The target, a PBP family phospholipid-binding protein from Halanaerobium saccharolyticum (possibly one domain of it): MCAERADLKIISDFSYDNQVDSRYTAIGENISPPLRIENLDEDADTLAIVLNDADAEIERTTHWLIWNIPAVIDNIQGNIPMNLKKVPELDGAYQGKNDFGDIGYRGPALASSTFEKPHTYRLIVYVLDQAIELEPGAGEKELLEAMKGKIIQKGFLSGNYQP

The starting minibinder, 76 residues long: QLPSVAELRAMLAARRRGRERPRYDPEADVDGGGSSPKAHESKPELTPEQAENFKKRNPEVYSQEELQLRLLRRLQ

Predicted starting complex, target first:
Amino acid sequence: MCAERADLKIISDFSYDNQVDSRYTAIGENISPPLRIENLDEDADTLAIVLNDADAEIERTTHWLIWNIPAVIDNIQGNIPMNLKKVPELDGAYQGKNDFGDIGYRGPALASSTFEKPHTYRLIVYVLDQAIELEPGAGEKELLEAMKGKIIQKGFLSGNYQP
Amino acid sequence: QLPSVAELRAMLAARRRGRERPRYDPEADVDGGGSSPKAHESKPELTPEQAENFKKRNPEVYSQEELQLRLLRRLQ
Repeated sequence: MCAERADLKIISDFSYDNQVDSRYTAIGENISPPLRIENLDEDADTLAIVLNDADAEIERTTHWLIWNIPAVIDNIQGNIPMNLKKVPELDGAYQGKNDFGDIGYRGPALASSTFEKPHTYRLIVYVLDQAIELEPGAGEKELLEAMKGKIIQKGFLSGNYQP
Repeated sequence: QLPSVAELRAMLAARRRGRERPRYDPEADVDGGGSSPKAHESKPELTPEQAENFKKRNPEVYSQEELQLRLLRRLQ
């Protein structure tokens, strides 16, 4: 018998009224948002987080990659340091390389290829039942590949950004 | 006194061994196409009051002991 589990719930001040809070944008404070995760499965072992721009012209643009956060850390601090491959405050979680060439978080930036269209950014949380073997500094493609077969819950929240 | 975080996580993994369960495709879109379940969007907008309360409760850094106790609770 499979017990029903409430949907993964992600709580953050990343966005208000569908708009990304200016603190978390590249021209603002350019810091990662804090997150609280609720309804974690009893088999949850690690969390991974991806922030990407769903409306990038050709492919999604990756703004943040972090993985191997112990799932018992369900209250994740904001402002995780840039250029830090291994994060002591998250029990040694690894950060990856964003599409701007840096390790860590890069906030939503000016996406002026279409002056009239805001871009939708998605902050995606993956819950895994195991840690993954992936060197820090990996890109989004490598992270997604390493997570295959290991994800037991998946959720996200969105925010729009327009200069 | 308490088993390490690594030991406790290994105990939880051993308990899970052999159970079949649905898996999410990391590349599947939010629509849940193919064999992957649909990812769930969290949409509650925080009111200004809720946002202020959220900031007061975050961030928090957990000690190793707190991590161990949380893992022990899951083993119970």

The site stretched across several faces of the target. The binder's first helix and the loop after it set arginines against the target's acidic Asp41, Glu42, Asp43, Asp45 and Asp129. That long loop went on to make backbone hydrogen bonds with the target's Ile151, Lys154 and Phe156. Helix 2 lay near the target's Pro34, and helix 3 against its Val72 and Ile73. All structures were computed, and every effect came from comparing predicted interfaces, with nothing measured. Each design was compared with the template, the best sequence up to that point.

The first design was p.Asn58Gln/p.Leu71Glu. Asn58, in helix 2, had grazed the target's Pro34, and Leu71, in helix 3, had rested on its Val72. The pair is worth a look, because it impaired predicted binding, and the starting sequence stayed the template. Gln58 leaned on Pro34 and Glu71 still met Val72, while the binder's His40 lost its hydrogen bond to the target's Asp7. A carboxylate against valine may have been costly, though the two substitutions could not be separated.

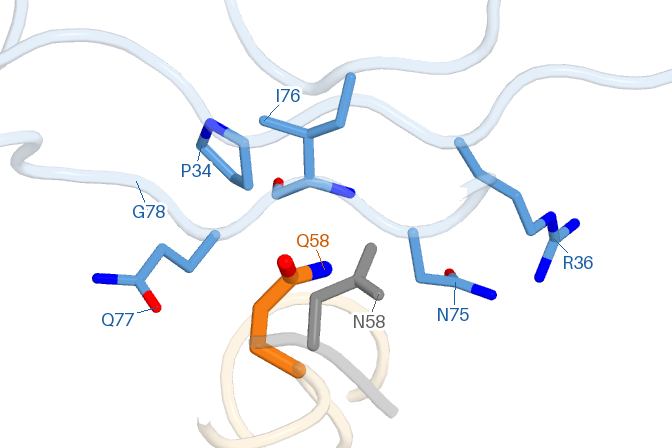
The p.Asn58Gln substitution near the target's Pro34, Arg36 and Asn75, with the old side chain gray, the new one orange and target residues blue. In every panel, a dashed line is a polar contact in that particular model; only those that persist from model to model count as bonds in the text.

Next came p.Glu41Leu, at a loop residue that lay on the target's Phe156 and hydrogen-bonded to its Ser158. Modelled affinity stayed much as it was. Leucine kept the contact with the ring and gave up the hydrogen bond, which therefore seemed dispensable.

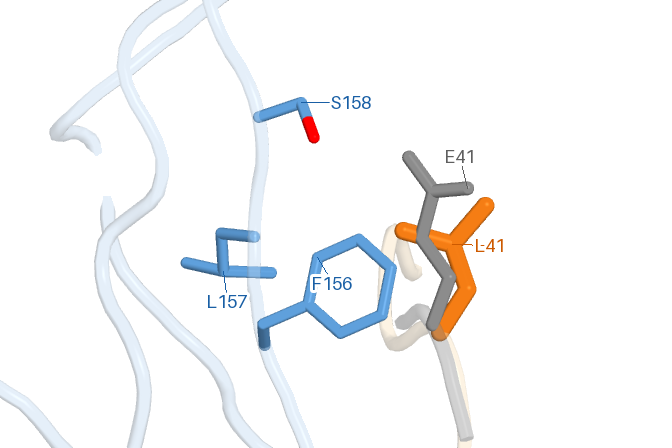
The p.Glu41Leu substitution with the target's Phe156, Leu157 and Ser158.

In p.Lys55Tyr/p.Glu60Phe, two charged residues became aromatic. Lys55, in helix 2, had sat close to the like charge of the target's Arg23, and Glu60, in the following loop, had no lasting partner. Checked in silico, this looked like an upgrade, and it became the template. Tyr55 settled on the target's Pro34, and Phe60 on its Asn75, Ile76 and Gln77. Relief of charge repulsion and new ring packing were both plausible causes, and this design alone could not rank them.

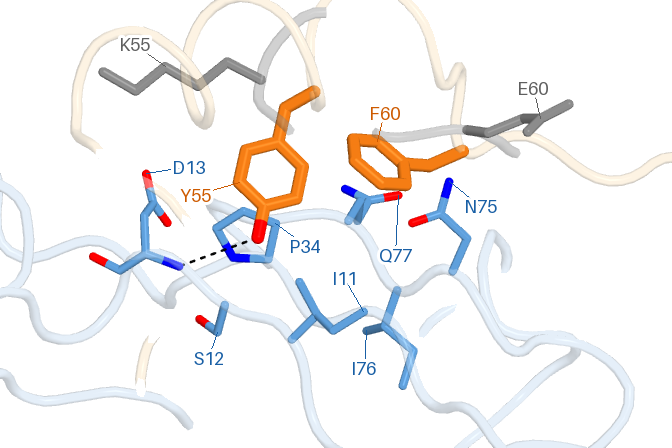
The p.Lys55Tyr/p.Glu60Phe substitutions with target residues including Pro34, Asn75, Ile76 and Gln77.

The substitution p.Pro44Asn replaced a loop proline that touched the target's Tyr16. The prediction showed no real change from the template. Asparagine lay against the target's Leu157 instead, apparently trading one modest contact for another.

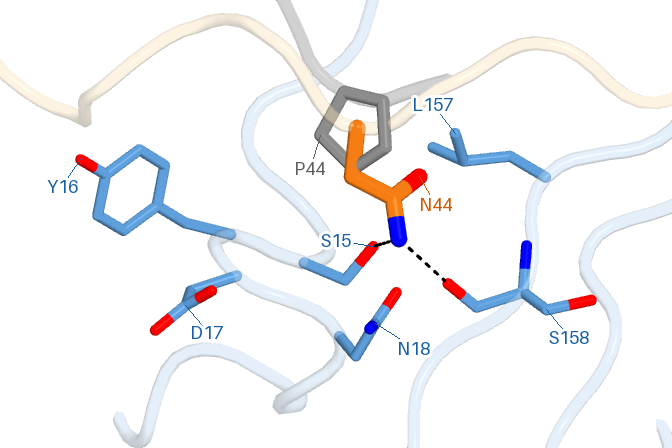
The p.Pro44Asn substitution near the target's Ser15, Tyr16 and Leu157.

With p.Arg16Phe/p.Glu41Asp, the changes fell on helix 1, where Arg16 hydrogen-bonded to the backbone of the target's Asp43 and Asp129, and on Glu41, beside its Phe156. The computed call was no difference. Phe16 lay on the target's Glu42 and Asp43 without those bonds, and the shorter Asp41 only brushed Phe156 and Leu157. Neither original side chain appeared essential.

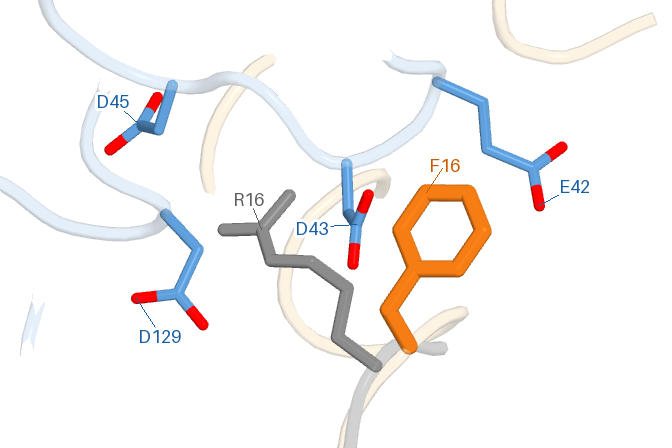
The p.Arg16Phe substitution with the target's Glu42, Asp43, Asp45 and Asp129.

The design p.Pro44Asn/p.Leu71Arg again removed the proline on the target's Tyr16, along with the leucine on its Val72. It was predicted to impair binding and was dropped. Asn44 hydrogen-bonded to the backbone of the target's Ser12 and Ser15, and Arg71 kept the Val72 contact while adding a salt bridge to its Asp91. Since p.Pro44Asn alone had been neutral, suspicion fell on the arginine. Both charges had now accompanied a loss at position 71, suggesting that Val72 preferred a nonpolar neighbour.

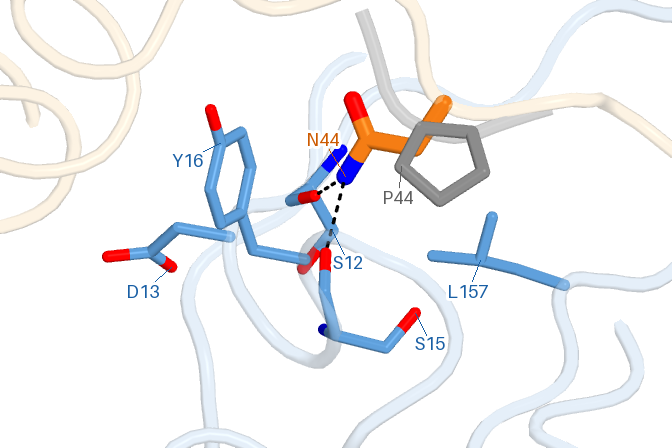
The p.Pro44Asn substitution with the target's Ser12, Ser15, Tyr16 and Leu157.

In p.Glu20Arg/p.Phe60Val, the loop residue Glu20 had made no persistent contact, whereas Phe60 had covered the target's Asn75 through Gln77. Predicted affinity was left about the same. Neither Arg20 nor Val60 held on to the target. Losing the phenyl ring so cheaply suggested that Tyr55 had supplied the earlier gain.

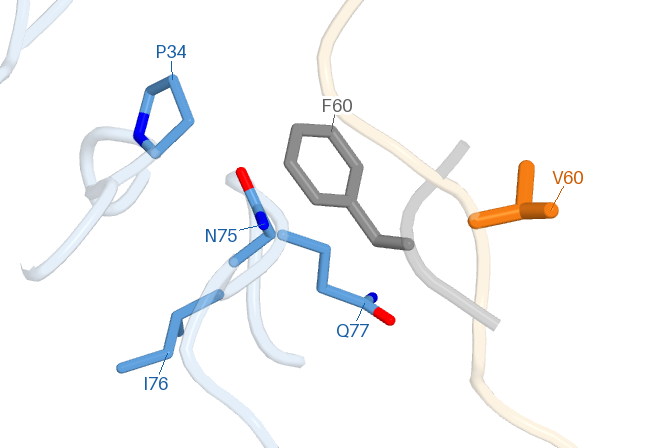
The p.Phe60Val substitution near the target's Pro34, Asn75, Ile76 and Gln77.

Both sites of p.Arg21Glu/p.Glu41Pro were in the long loop. Arg21 had formed salt bridges with the target's Asp41 and Asp43 and touched its Ile152, though near its Arg5, and the binder's Glu41 had lain on Phe156. In silico this was a downgrade, so the template stood. Glu21 paired with Arg5 but faced the like charge of Asp41, while Pro41 stayed on Phe156. The charge reversal may have hurt, or proline may have strained a stretch that bonded to the target through its backbone.

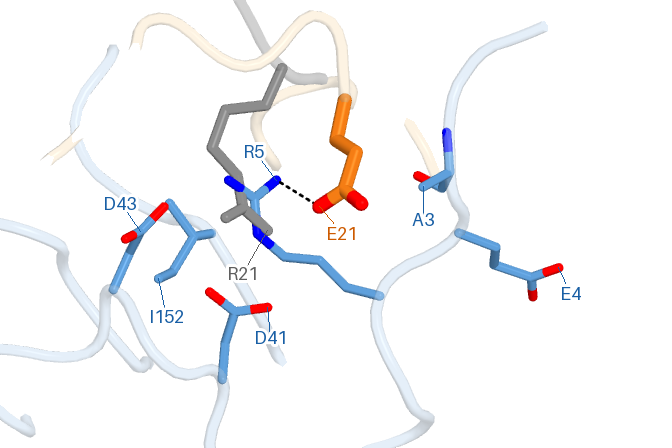
The p.Arg21Glu substitution with the target's Arg5, Asp41, Asp43 and Ile152.

Two tryptophans entered with p.Arg23Trp/p.Leu67Trp. The binder's Arg23, in the long loop, had a salt bridge to the target's Asp129 and contacts with its Gly149 and Ile152. Leu67, in helix 3, sat on the target's Ile73 and Asp91. The model showed a large regression from the template. Trp23 lay along the target's Gly149 through Ile151 without the salt bridge, Trp67 lay on its Val72 and Ile73, and the binder's Gln64 lost its hydrogen bond to Asp91. Either ring may have been too bulky for its place.

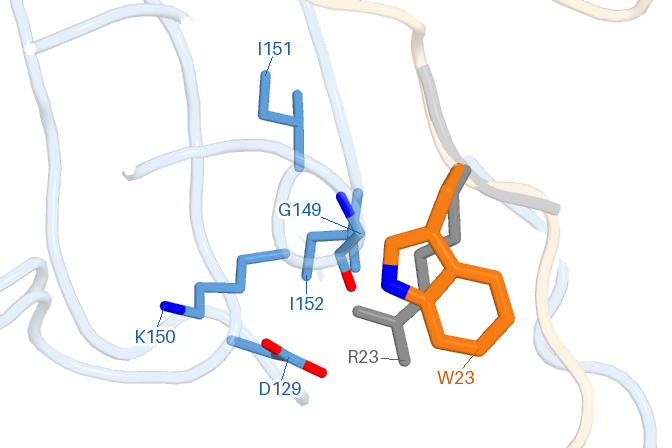
The p.Arg23Trp substitution with the target's Asp129 and Gly149 through Ile152.

The single substitution p.Phe60Ile took away the ring lying on the target's Asn75, Ile76 and Gln77. The predicted verdict was essentially no difference. Isoleucine scarcely reached Asn75, which strengthened the inference that Tyr55 mattered more than Phe60.

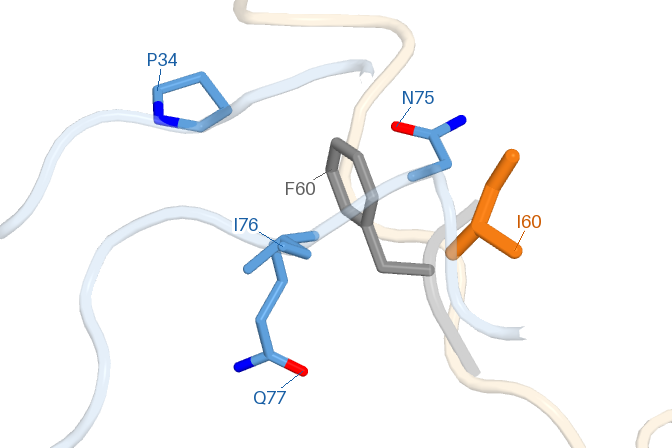
The p.Phe60Ile substitution near the target's Pro34, Asn75, Ile76 and Gln77.

One residue earlier, p.Pro59Asn replaced a loop proline that had only skimmed the target's Asn75. This one merits a look because it improved predicted binding, and it was carried forward. Asn59 hydrogen-bonded to the backbone of the target's Gly78, and the binder's Tyr55 now also reached the target's Arg23 and Tyr24. The amide offered a donor that proline lacks, and a freer backbone may have helped the loop settle.

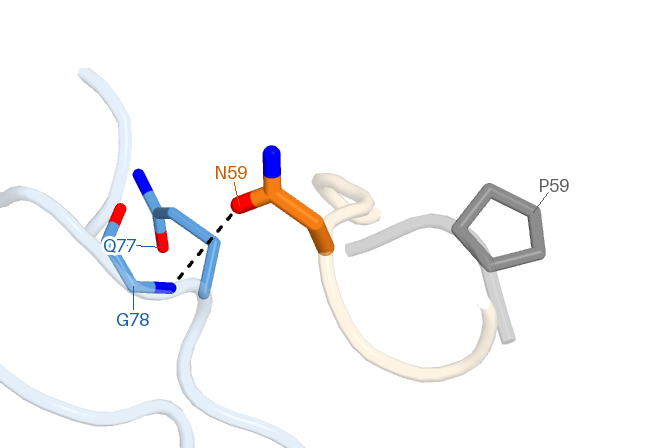
The p.Pro59Asn substitution with the target's Gln77 and Gly78, the old binder laid onto the new pose.

In p.Arg19His/p.Pro44Trp, the loop's Arg19 had formed salt bridges with the target's Glu42 and Asp43, and Pro44 had by now come to rest on its Ile11. Expected affinity remained about level. His19 found no stable partner, while Trp44 spread over the target's Lys9 and Ile11. The added packing may have offset the lost salt bridges, or neither counted for much.

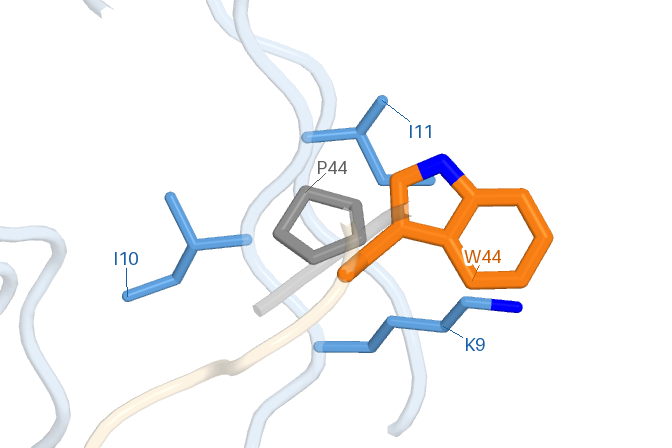
The p.Pro44Trp substitution with the target's Lys9, Ile10 and Ile11.

The substitution p.Glu27Asp shortened a loop residue that touched the target's Leu144 and paired with its Lys148, close to the like charge of its Glu145. In silico it looked like a wash. Aspartate kept Leu144 and paired with the target's Arg60 instead, so one salt bridge probably stood in for another.

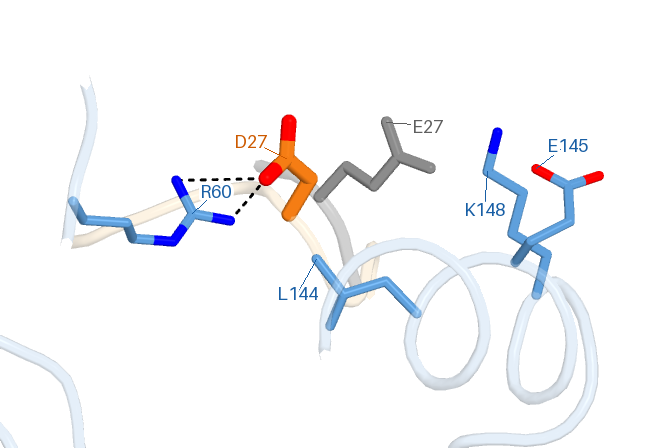
The p.Glu27Asp substitution with the target's Arg60, Leu144, Glu145 and Lys148.

The design p.Arg21Phe/p.Arg23Asn removed two loop arginines, the first paired with the target's Asp41 and Asp43 and the second with its Asp129. The computed result was no appreciable change from the template. Phe21 lay on the target's Ala3 through Arg5, Asn23 touched its Gly149, and the binder's Arg17 picked up the target's Glu42. Lost salt bridges alone thus seemed a poor explanation for the earlier setbacks involving positions 21 and 23.

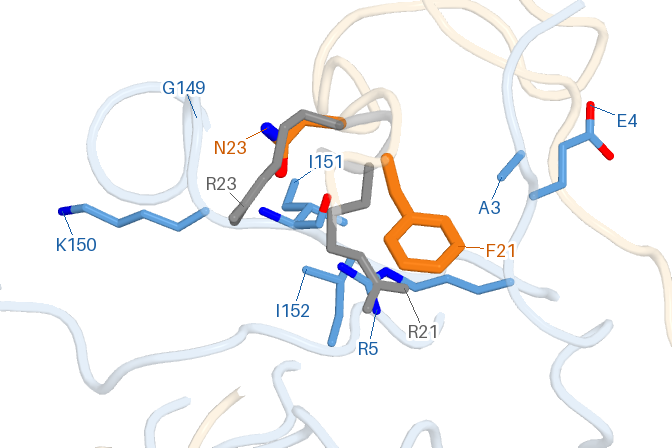
The p.Arg21Phe/p.Arg23Asn substitutions with the target's Ala3 through Arg5 and Gly149 through Ile152.

Nearby, p.Asp25Gln changed a loop residue whose backbone hydrogen-bonded to the target's Lys154. The modelled call was again no difference. Gln25 lost that bond and just grazed the target's Ile151, while the binder's Pro22 gained a backbone bond to the target's Arg5. The loop appeared able to shift at little cost.

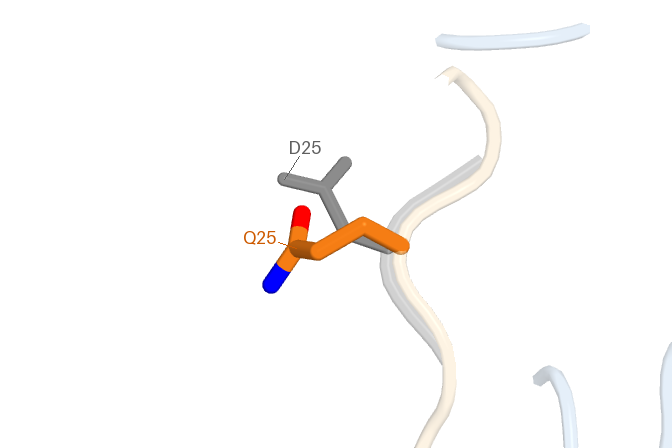
The p.Asp25Gln substitution, with no target residue close enough to be drawn.

In p.Pro44Asn/p.Glu52Arg, Pro44 had been on the target's Ile11, and Glu52, in helix 2, had no consistent contact. The pair improved predicted binding and became the template. Asn44 hydrogen-bonded to the backbone of the target's Ser15, while Arg52 still had no steady partner. The contacts did not really explain the gain, since p.Pro44Asn had been neutral on an earlier template. Asparagine may have suited the newer pose, or the added positive charge may have favored this acidic target from a distance.

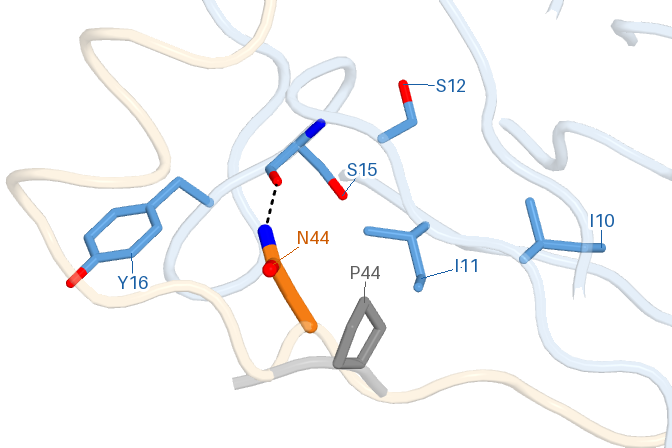
The p.Pro44Asn substitution with the target's Ile11, Ser12, Ser15 and Tyr16.

The substitution p.Ala51Met enlarged a helix 2 residue that sat on the target's Tyr16. Predicted affinity hardly moved, and the template was kept. Methionine touched the target's Asp13 as well as Tyr16, so there seemed to be room for a longer side chain but little reward for it.

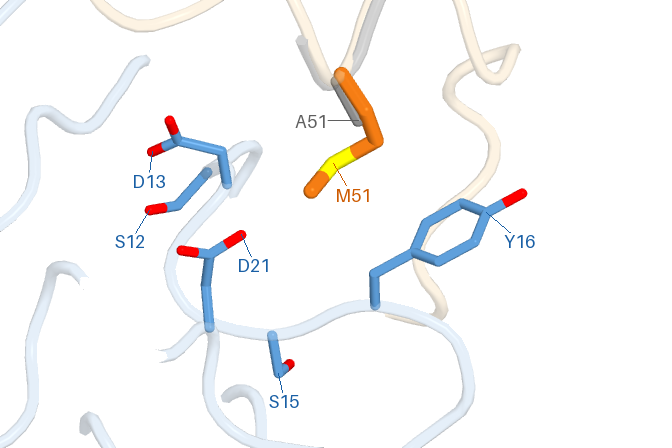
The p.Ala51Met substitution with target residues including Asp13, Ser15 and Tyr16.

The best design overall carried p.Pro44Asn/p.Glu52Arg/p.Lys55Tyr/p.Pro59Asn/p.Glu60Phe. It was predicted to bind far better than the start, with a confidently modelled interface.

Its sequence: QLPSVAELRAMLAARRRGRERPRYDPEADVDGGGSSPKAHESKNELTPEQARNFYKRNNFVYSQEELQLRLLRRLQ

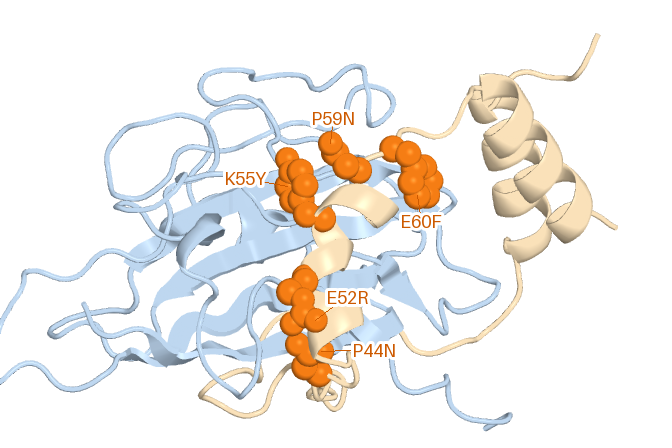
The whole final complex, with the target pale blue, the binder pale orange and the side chains that differ from the start as orange spheres.

The predictions favored an uncharged aromatic at binder position 55, where tyrosine covered the target's Arg23, Tyr24, Ile31 and Pro34, beside the binder's Phe54 on Ile11 and Pro34. They favored asparagine over proline at 59, although its bond to the target's Gly78 did not persist in the final model, and they favored Asn44 and Arg52 as a pair. In helix 3, the leucines at 67 and 71 were best left against the target's Val72 and Ile73.

The long loop held on through backbone bonds from the binder's Tyr24, His40 and Ser42 to the target's Ile151, Lys154 and Phe156, with the binder's Pro26 against the target's Tyr126, Leu144 and Met147. These residues were never substituted, so their importance was inferred from structure alone. Binder arginines at 16, 19, 21 and 23 suited the target's acidic patch, yet each could be replaced in some design without a predicted loss, and positions 25, 27, 51 and 60 were also forgiving. The predictions argued against lysine at 55 and a charge at 71. They also disfavored glutamate at 21 with proline at 41 and, most strongly, tryptophans at 23 and 67 together.